# Shaping a minibinder for a COQ10 START domain protein

A phenylalanine on a strand offers its aromatic ring to the binder at this site. The target is Coenzyme Q-binding protein COQ10 START domain-containing protein, and its partner is a 94-residue minibinder.

Target: MNLNLYPSSLFNFINTNIKQMIQFKSHSGIYTLETTQVLNTNIDKAWELLSDPKNLEKITPSEMNFTITSEGIEPMYAGQIISYKVTPFAGLRSNWITEITHVRKKEYFVDEQRFGPYKMWHHEHRIAPHENGILMTDRISYKLPFGFLAKVAHPLIVKKQLTKIFQYREQVLNEMFNS

Starting binder: MKRYRYRVKLRKELTVPTSEGPVILIVSGVEEVVSDHKLTEEEVEDLIEFVKFLALSRAMDRAKGNPDYIKELMKAQYLDFDVDVEVTEEEEEE

In silico complex, binder last:
Amino acid sequence: MNLNLYPSSLFNFINTNIKQMIQFKSHSGIYTLETTQVLNTNIDKAWELLSDPKNLEKITPSEMNFTITSEGIEPMYAGQIISYKVTPFAGLRSNWITEITHVRKKEYFVDEQRFGPYKMWHHEHRIAPHENGILMTDRISYKLPFGFLAKVAHPLIVKKQLTKIFQYREQVLNEMFNS
Amino acid sequence: MKRYRYRVKLRKELTVPTSEGPVILIVSGVEEVVSDHKLTEEEVEDLIEFVKFLALSRAMDRAKGNPDYIKELMKAQYLDFDVDVEVTEEEEEE
């Protein structure tokens, strides 16, 4: 059996030290972030964490000021609209509205921006069995606005911010499952 | 060195259908941005869309989670607003 659950196009190897891998690619103004992380847990517990938006707040850095504003949060389903308040840039607190576009229980879900600061934001959350644990994968495809936002939302600045967010997320998930 | 100040003012009147009847909502915003170069038409369009995003986001805050308002404000991102753009060229002393 292959030890890797990803296509061979990934540039880093996953190792037994539960090391996060963060990869960026770009094509025609679309940036793709891919991260992988092995967690010492089972599919049911991992899905329970990911499928509840309240748990996603816990794994987001506090400086983002990420707050769910939707009332009556229901179990995740395709077509679900979830709203947040978030600070994507220093000092700019704004609304973000996402649609859950696809859900396959205990495998993956996708969220897409319907209102927010990006021209495009598509986030696939995936879990799969991996040895005695699970492999968590996040793939974000995003497109930045042109012009004015080049100084504030420069590709390198956004890349650094996303890297910090997913490094924090990895740290918290390790404390939850691998400590 | 030359700097270009862009002032974008925009406004849109929306009719929000609520359970208690239609309500008129005015969405407006004013933002200023300084650039070290003249913006292209595409860059100005992106700036206008960003100012519109900010105005709509602030309107959502005032709606305090009311779903009738939120729904119409989300749709308004696809509408044309009344827009005024002023450009001022500035020289900085060295």
């Amino acid at each position: 059996m292959n030890l890797n659950l990803y296509p061979s196009s990934l540039f880093n190897f996953i190792n037994t030290n539960i090391k996060q891998m963060i990869q960026f690619k770009s094509h025609s103004g679309i940036y793709t972030l891919e991260t992988t992380q092995v967690l010492n847990t089972n599919i049911d517990k991992a899905w329970e964490l990911l499928s509840d938006p309240k748990n996603l707040e816990k794994i987001t850095p506090s400086e983002m000021n990420f707050t769910i504003t939707s009332e009556g949060i229901e179990p995740m389903y395709a077509g679900q609209i979830i709203s947040y308040k978030v600070t994507p840039f220093a000092g700019l607190r704004s609304n973000w509205i996402t649609e859950i576009t696809h859900v396959r229980k205990k495998e993956y879900f996708v969220d897409e921006q319907r209102f927010g600061p990006y021209k495009m934001w598509h986030h696939e959350h995936r879990i799969a069995p991996h040895e005695n644990g699970i492999l968590m994968t996040d793939r974000i495809s995003y497109k930045l606005p042109f012009g004015f936002l080049a100084k504030v939302a420069h590709p390198l600045i956004v890349k650094k911010q996303l890297t910090k967010i997913f490094q924090y997320r990895e740290q918290v998930l390790n404390e939850m499952f691998n400590s | 060195m030359k700097r270009y100040r862009y002032r974008v003012k925009l406004r849109k009147e929306l009719t929000v259908p609520t359970s208690e009847g239609p309500v008129i909502l005015i969405v407006s915003g004013v933002e200023e941005v300084v650039s070290d170069h003249k913006l292209t038409e595409e860059e100005v369009e992106d700036l206008i869309e960003f100012v519109k995003f900010l105005a709509l986001s602030r309107a959502m805050d005032r709606a305090k989670g009311n779903p009738d308002y939120i729904k119409e404000l989300m749709k308004a991102q696809y509408l044309d607003f009344d827009v005024d753009v002023e450009v001022t060229e500035e020289e900085e002393e060295e």

All structures and binding outcomes here are computed predictions, untested by experiment. Each design mutates the parent, meaning the best binder so far. Mutated residues belong to the binder, and the residues they touch belong to the target.

## Val33Gly and Asp46Lys

Problem: Val33 touches Phe148, while Asp46 touches Phe146 and forms a salt bridge with Lys119. Do Val33Gly and Asp46Lys damage predicted binding?

Solution: They do, so the parent stays. Gly33 loses contact and Lys46 only grazes Phe148. Either charge reversal or a flexible glycine within a strand could be responsible.

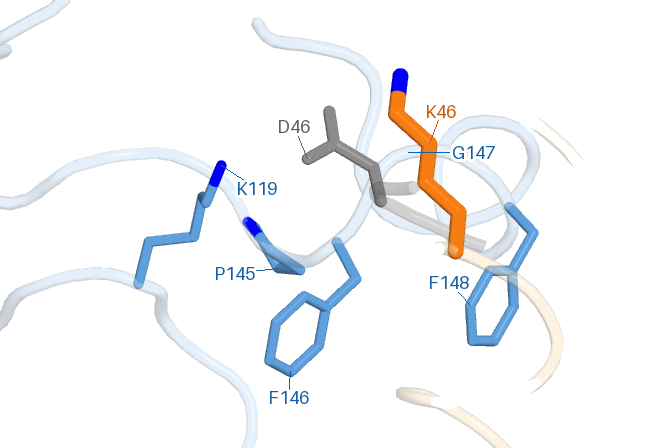
Asp46Lys near target Lys119 and Phe148, with the old side chain gray, the new orange and target residues blue. Dashes in these pictures mark polar contacts in a single prediction; the discussion ignores those that don't recur across predictions.

## Phe50Tyr and Leu56Ala

Problem: In helix 1, Phe50 meets Phe148 and Leu149, and Leu56 meets Phe115. With Phe50Tyr and Leu56Ala, would predicted binding remain the same?

Solution: Yes, roughly, and the parent stays. Tyr50 keeps Leu149 and Ala56 still reaches Phe115, which may suffice.

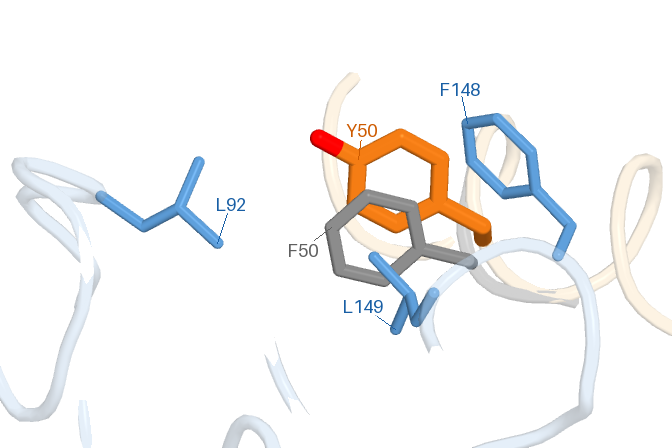
Phe50Tyr beside target Phe148 and Leu149.

## Phe53Met and Ser57Leu

Problem: Phe53 lies against Ser94, Phe115, Gly116 and Pro117. Ser57 touches Phe115 and hydrogen-bonds to Asn95. Are Phe53Met and Ser57Leu predicted to strengthen or weaken binding?

Solution: To weaken it greatly, with no reliable pose. Losing the ring, the small polar serine or both may be the cause.

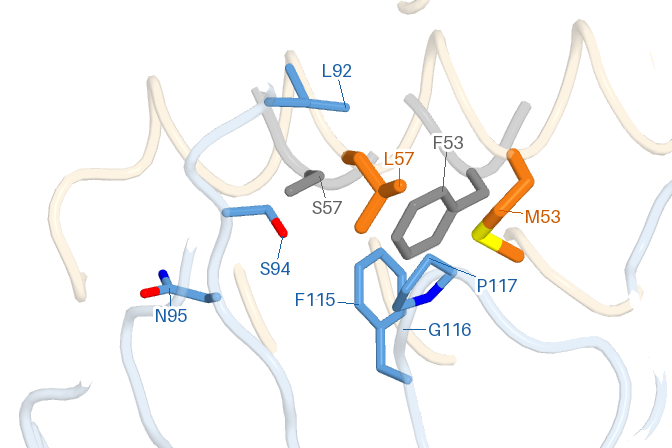
Phe53Met and Ser57Leu near target Asn95 and Phe115.

## Phe53Tyr and Ser57Ile

Problem: Would Phe53Tyr and Ser57Ile, replacing the same residues against Phe115 and Asn95, help or hurt?

Solution: They hurt predicted binding badly, and the binder's placement is again uncertain. A ring survives here, casting suspicion on hydrophobic bulk at 57, though neither mutation is isolated.

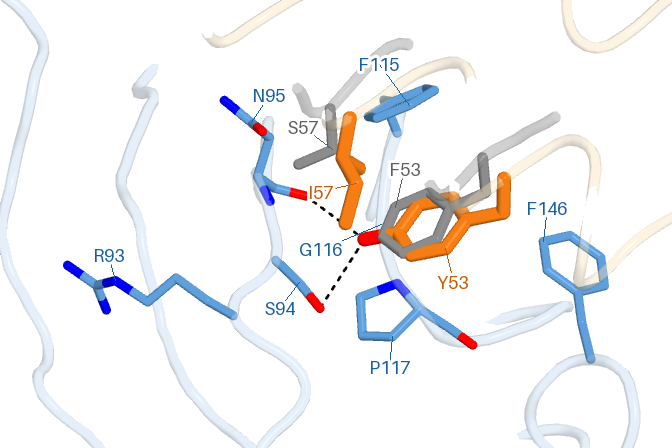
Phe53Tyr and Ser57Ile near target Asn95 and Phe115.

## Leu47Lys and Glu49Asp

Problem: Leu47 rests on Phe148, and Glu49 has no steady partner. Would binding be better or worse after Leu47Lys and Glu49Asp?

Solution: Better, by prediction, and both mutations carry forward. Lys47 gives up the contact, while Asp49 reaches Phe146. That exchange does not clearly explain the gain.

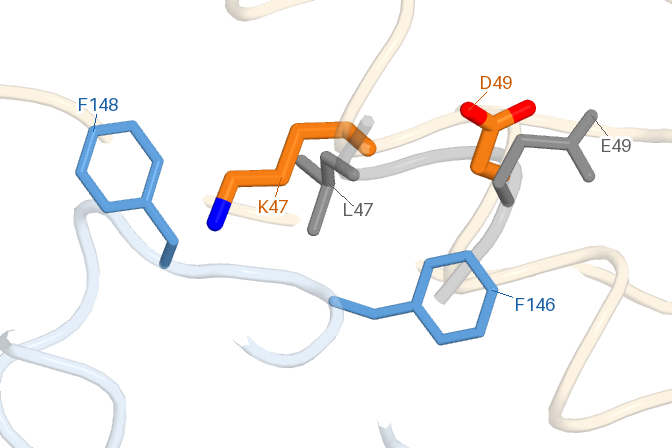
Leu47Lys and Glu49Asp beside target Phe146 and Phe148.

## Asp46Tyr and Asp49Tyr

Problem: Asp46 pairs with Lys119 and hydrogen-bonds to the Gly147 backbone, while Asp49 touches Phe146. Do Asp46Tyr and Asp49Tyr damage binding?

Solution: They do; predicted binding suffers severely. Both tyrosines meet Pro145, Tyr49 bonds to the Tyr118 backbone, and the pose shifts. Two large rings may not fit the original arrangement.

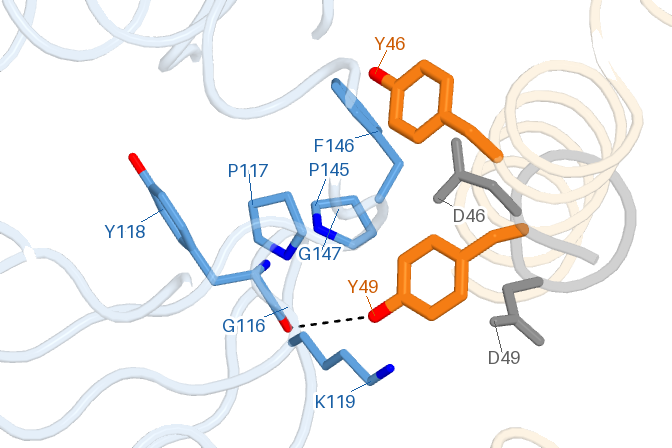
Asp46Tyr and Asp49Tyr near target Tyr118, Lys119 and Pro145.

## Phe53Leu and Met74His

Problem: Phe53 touches Phe115, Gly116, Pro117 and Phe146. Met74, in helix 2, touches Ile97 and Arg114. With Phe53Leu and Met74His, would predicted binding hold steady?

Solution: No, it falls sharply, and no dependable pose emerges. Removing a ring and adding polarity could each disrupt hydrophobic packing.

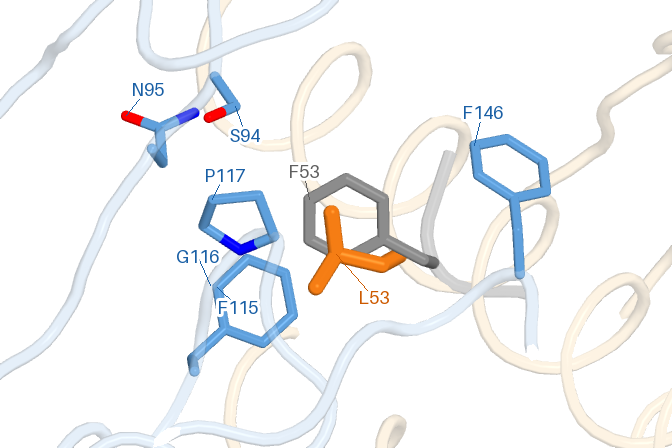
Phe53Leu near target Phe115, Pro117 and Phe146.

## Glu43Trp

Problem: Glu43, in helix 1, makes no lasting contact. Is Glu43Trp predicted to strengthen or weaken binding?

Solution: Neither, so the parent stays. Trp43 merely brushes Lys151, and contacts gained and lost elsewhere may cancel out.

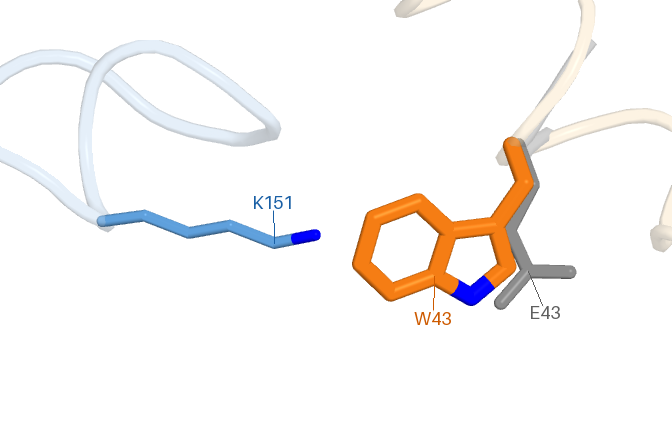
Glu43Trp near target Lys151, with the old binder laid onto the new pose.

## Asp49Val and Gln77Asp

Problem: Asp49 touches Phe146. Gln77 touches Phe115 and hydrogen-bonds to the Arg114 backbone. Would Asp49Val and Gln77Asp help or hurt?

Solution: They greatly hurt the modelled interaction, leaving no trustworthy pose. Aspartate may be too short to replace glutamine, though Val49 could contribute.

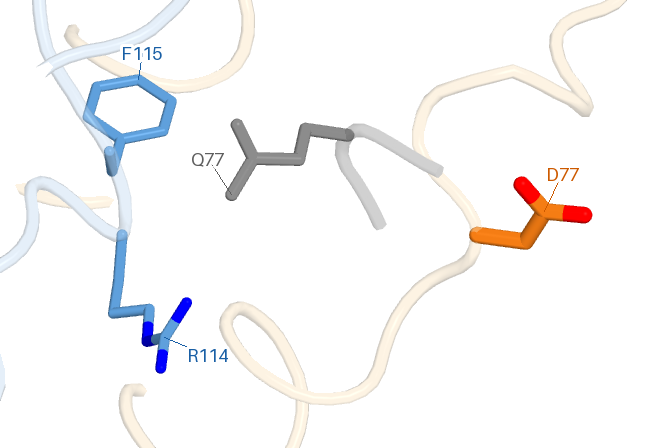
Gln77Asp near target Arg114 and Phe115, with the variant laid onto the parent's pose.

## Met60Ile

Problem: Met60, in helix 1, sits against Asn95, Ile97 and Phe115. Would binding be better or worse after Met60Ile?

Solution: Better, as computed, making this the parent. Ile60 keeps those partners. Binder Gly65 gains a backbone hydrogen bond with Glu71, and binder Ile70 and Lys71 reach Ile97 and Ile81 respectively. The branched side chain may seat this region better, outweighing losses that include the salt bridge to Lys119.

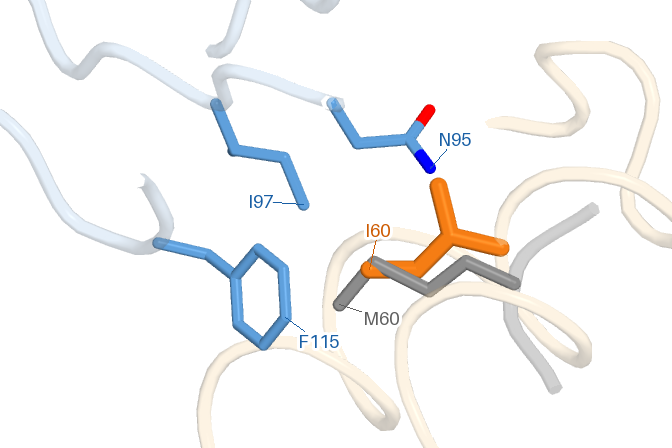
Met60Ile against target Asn95, Ile97 and Phe115.

## Lys47Leu and Ser57Asn

Problem: Lys47 lacks a steady partner, and Ser57 hydrogen-bonds to Asn95 through its own backbone. Do Lys47Leu and Ser57Asn damage binding?

Solution: They do; predicted binding suffers. Leu47 regains Phe148 and Asn57 adds bonds to Arg93 and Asn95, but binder Ile60, Gly65 and Lys71 lose contacts. Local gains may cost fit elsewhere.

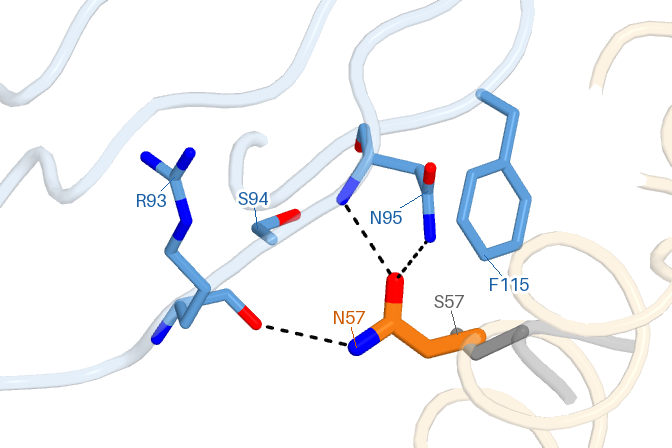
Ser57Asn near target Arg93, Asn95 and Phe115.

## Phe50Met and Phe53Tyr

Problem: Phe50 touches Phe148, and Phe53 touches Phe115 and Gly116. If Phe50Met and Phe53Tyr were the only differences, would predicted binding remain the same?

Solution: No, it increases, and both carry forward. Met50 keeps Phe148, while Tyr53 spans Phe115 and Phe148. Flexible methionine may make room for that bridge, but the credit belongs to the pair.

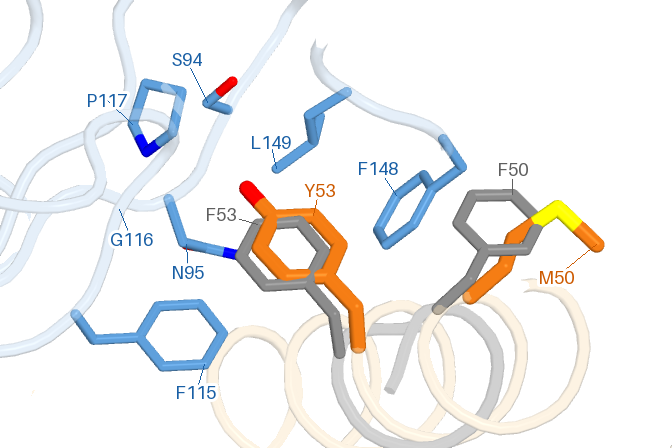
Phe50Met and Phe53Tyr near target Phe115 and Phe148.

## Ile70Val

Problem: Ile70, in helix 2, rests against Ser83 and Ile97. Is Ile70Val predicted to strengthen or weaken binding?

Solution: To weaken it greatly. Val70 keeps only Ile97, and amid other rearrangements binder Ile60 loses Ile97 and binder Tyr53 loses Phe148. Isoleucine's extra carbon apparently supports the wider fit.

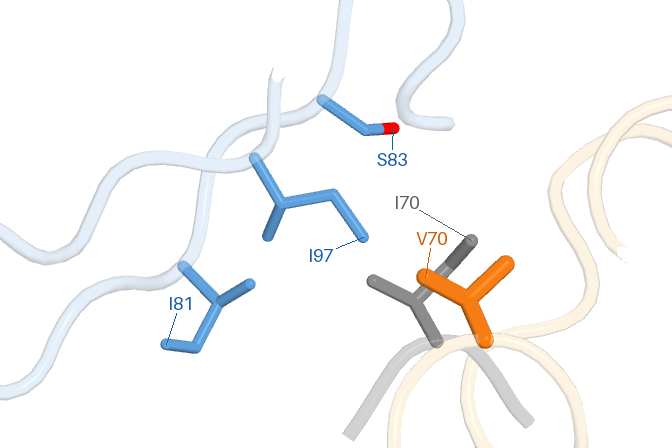
Ile70Val near target Ile81, Ser83 and Ile97.

## Tyr78Asp

Problem: Tyr78, in helix 2, only skims Arg114. Would Tyr78Asp help or hurt?

Solution: It hurts predicted binding severely. Asp78 has no steady partner, and binder Asp46 and Pro67 lose contacts. So slight an original contact does not explain the drop; perhaps tyrosine supports the binder's fold.

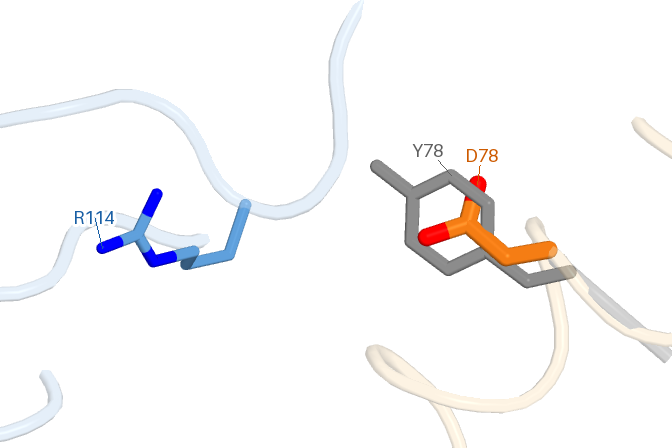
Tyr78Asp near target Arg114.

## Ile70Asn and Gln77Ile

Problem: Ile70 touches Ser83 and Ile97, while Gln77 engages Phe115 and the Arg114 backbone. Would binding be better or worse after Ile70Asn and Gln77Ile?

Solution: Far worse, by prediction. Asn70 keeps Ile97 and bonds to Ser83, while Ile77 keeps Phe115 but loses the hydrogen bond. Each position may prefer its original polarity.

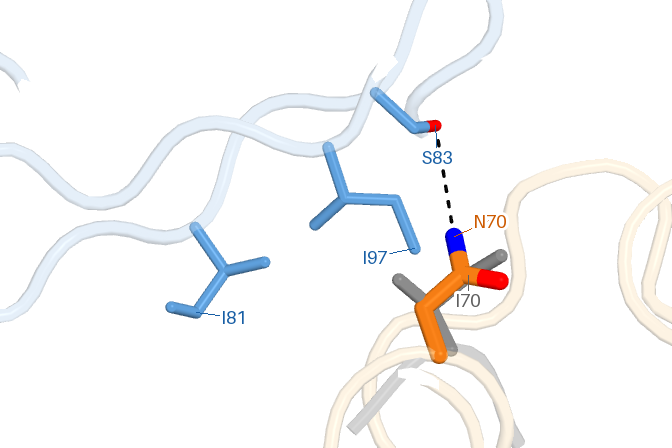
Ile70Asn near target Ser83 and Ile97.

## Ile60Tyr and Gln77Arg

Problem: Ile60 meets Asn95, Ile97 and Phe115, and Gln77 meets Arg114 and Phe115. Do Ile60Tyr and Gln77Arg damage predicted binding?

Solution: They do, heavily. Tyr60 loses Phe115, Arg77 bonds to the backbone of Gly116 instead of Arg114, and the pose shifts, possibly to accommodate the added bulk.

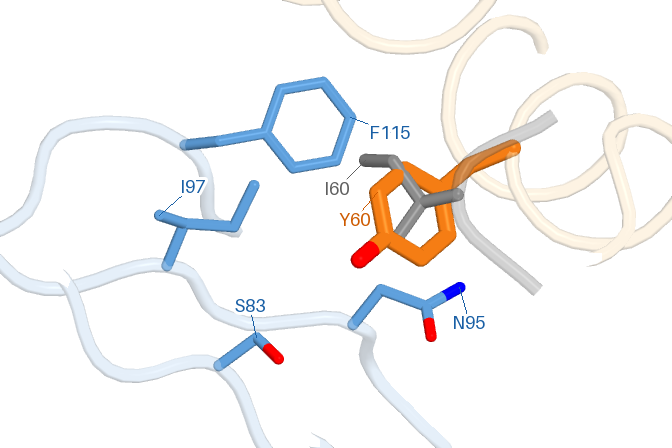
Ile60Tyr near target Asn95, Ile97 and Phe115.

## Lys47Leu and Tyr53Phe

Problem: Lys47 lies near the like-charged Lys151, and Tyr53 spans Phe115 and Phe148. With Lys47Leu and Tyr53Phe, would predicted binding stay the same?

Solution: No, it decreases. Leu47 finds no steady partner, and Phe53 touches Phe115 and Gly116 but not Phe148. The hydroxyl may help position the ring, though Lys47Leu could also matter.

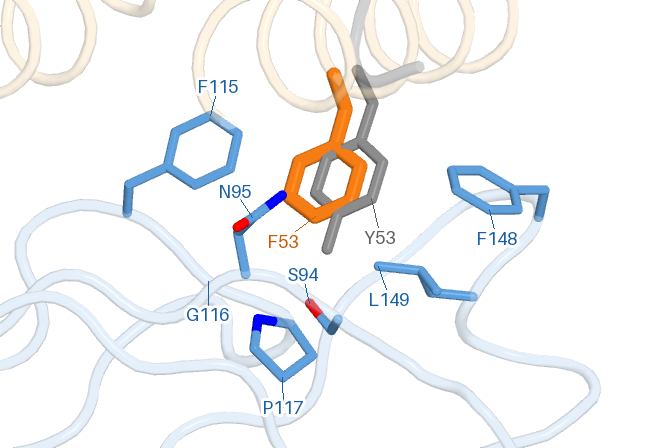
Tyr53Phe near target Phe115, Gly116 and Phe148.

## What the target wants

The best design carries Leu47Lys, Glu49Asp, Phe50Met, Phe53Tyr and Met60Ile. Its interface is confidently modelled, and its predicted binding is far better than the starting binder's.

Final binder: MKRYRYRVKLRKELTVPTSEGPVILIVSGVEEVVSDHKLTEEEVEDKIDMVKYLALSRAIDRAKGNPDYIKELMKAQYLDFDVDVEVTEEEEEE

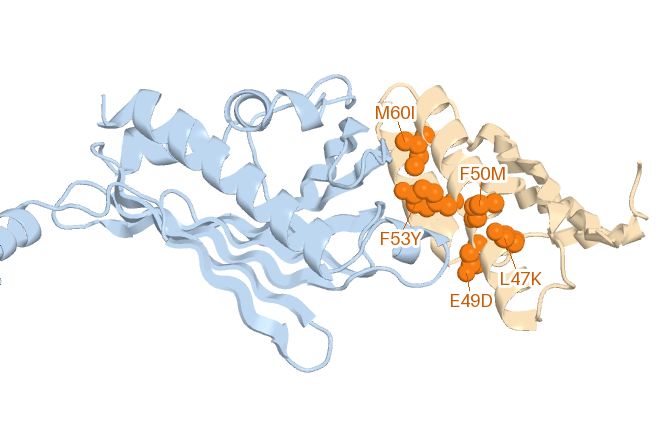
The final complex, with the target pale blue, the binder pale orange and the mutated side chains as orange spheres.

The predictions favor closely fitted hydrophobic packing over target Phe115, Ile97 and Phe148. On the binder, that means Tyr53 with Met50 against the aromatic rings, and isoleucines at 60 and 70, joined by Met74, around target Ile97. The isoleucines have the clearest evidence, since both positions are tested alone.

The favored designs also keep the binder's polar contacts: Asp46 with the Phe148 backbone, small Ser57 with Asn95, Gln77 with the Arg114 backbone, and Asp61, never mutated, with Lys85. Binder Tyr78 is worth keeping despite its slight contact.

The predictions discourage shortening Ile70 and, on the weaker evidence of paired mutations, enlarging Ser57, removing the ring at 53, placing tyrosine at 60, or replacing Asp46 or Gln77.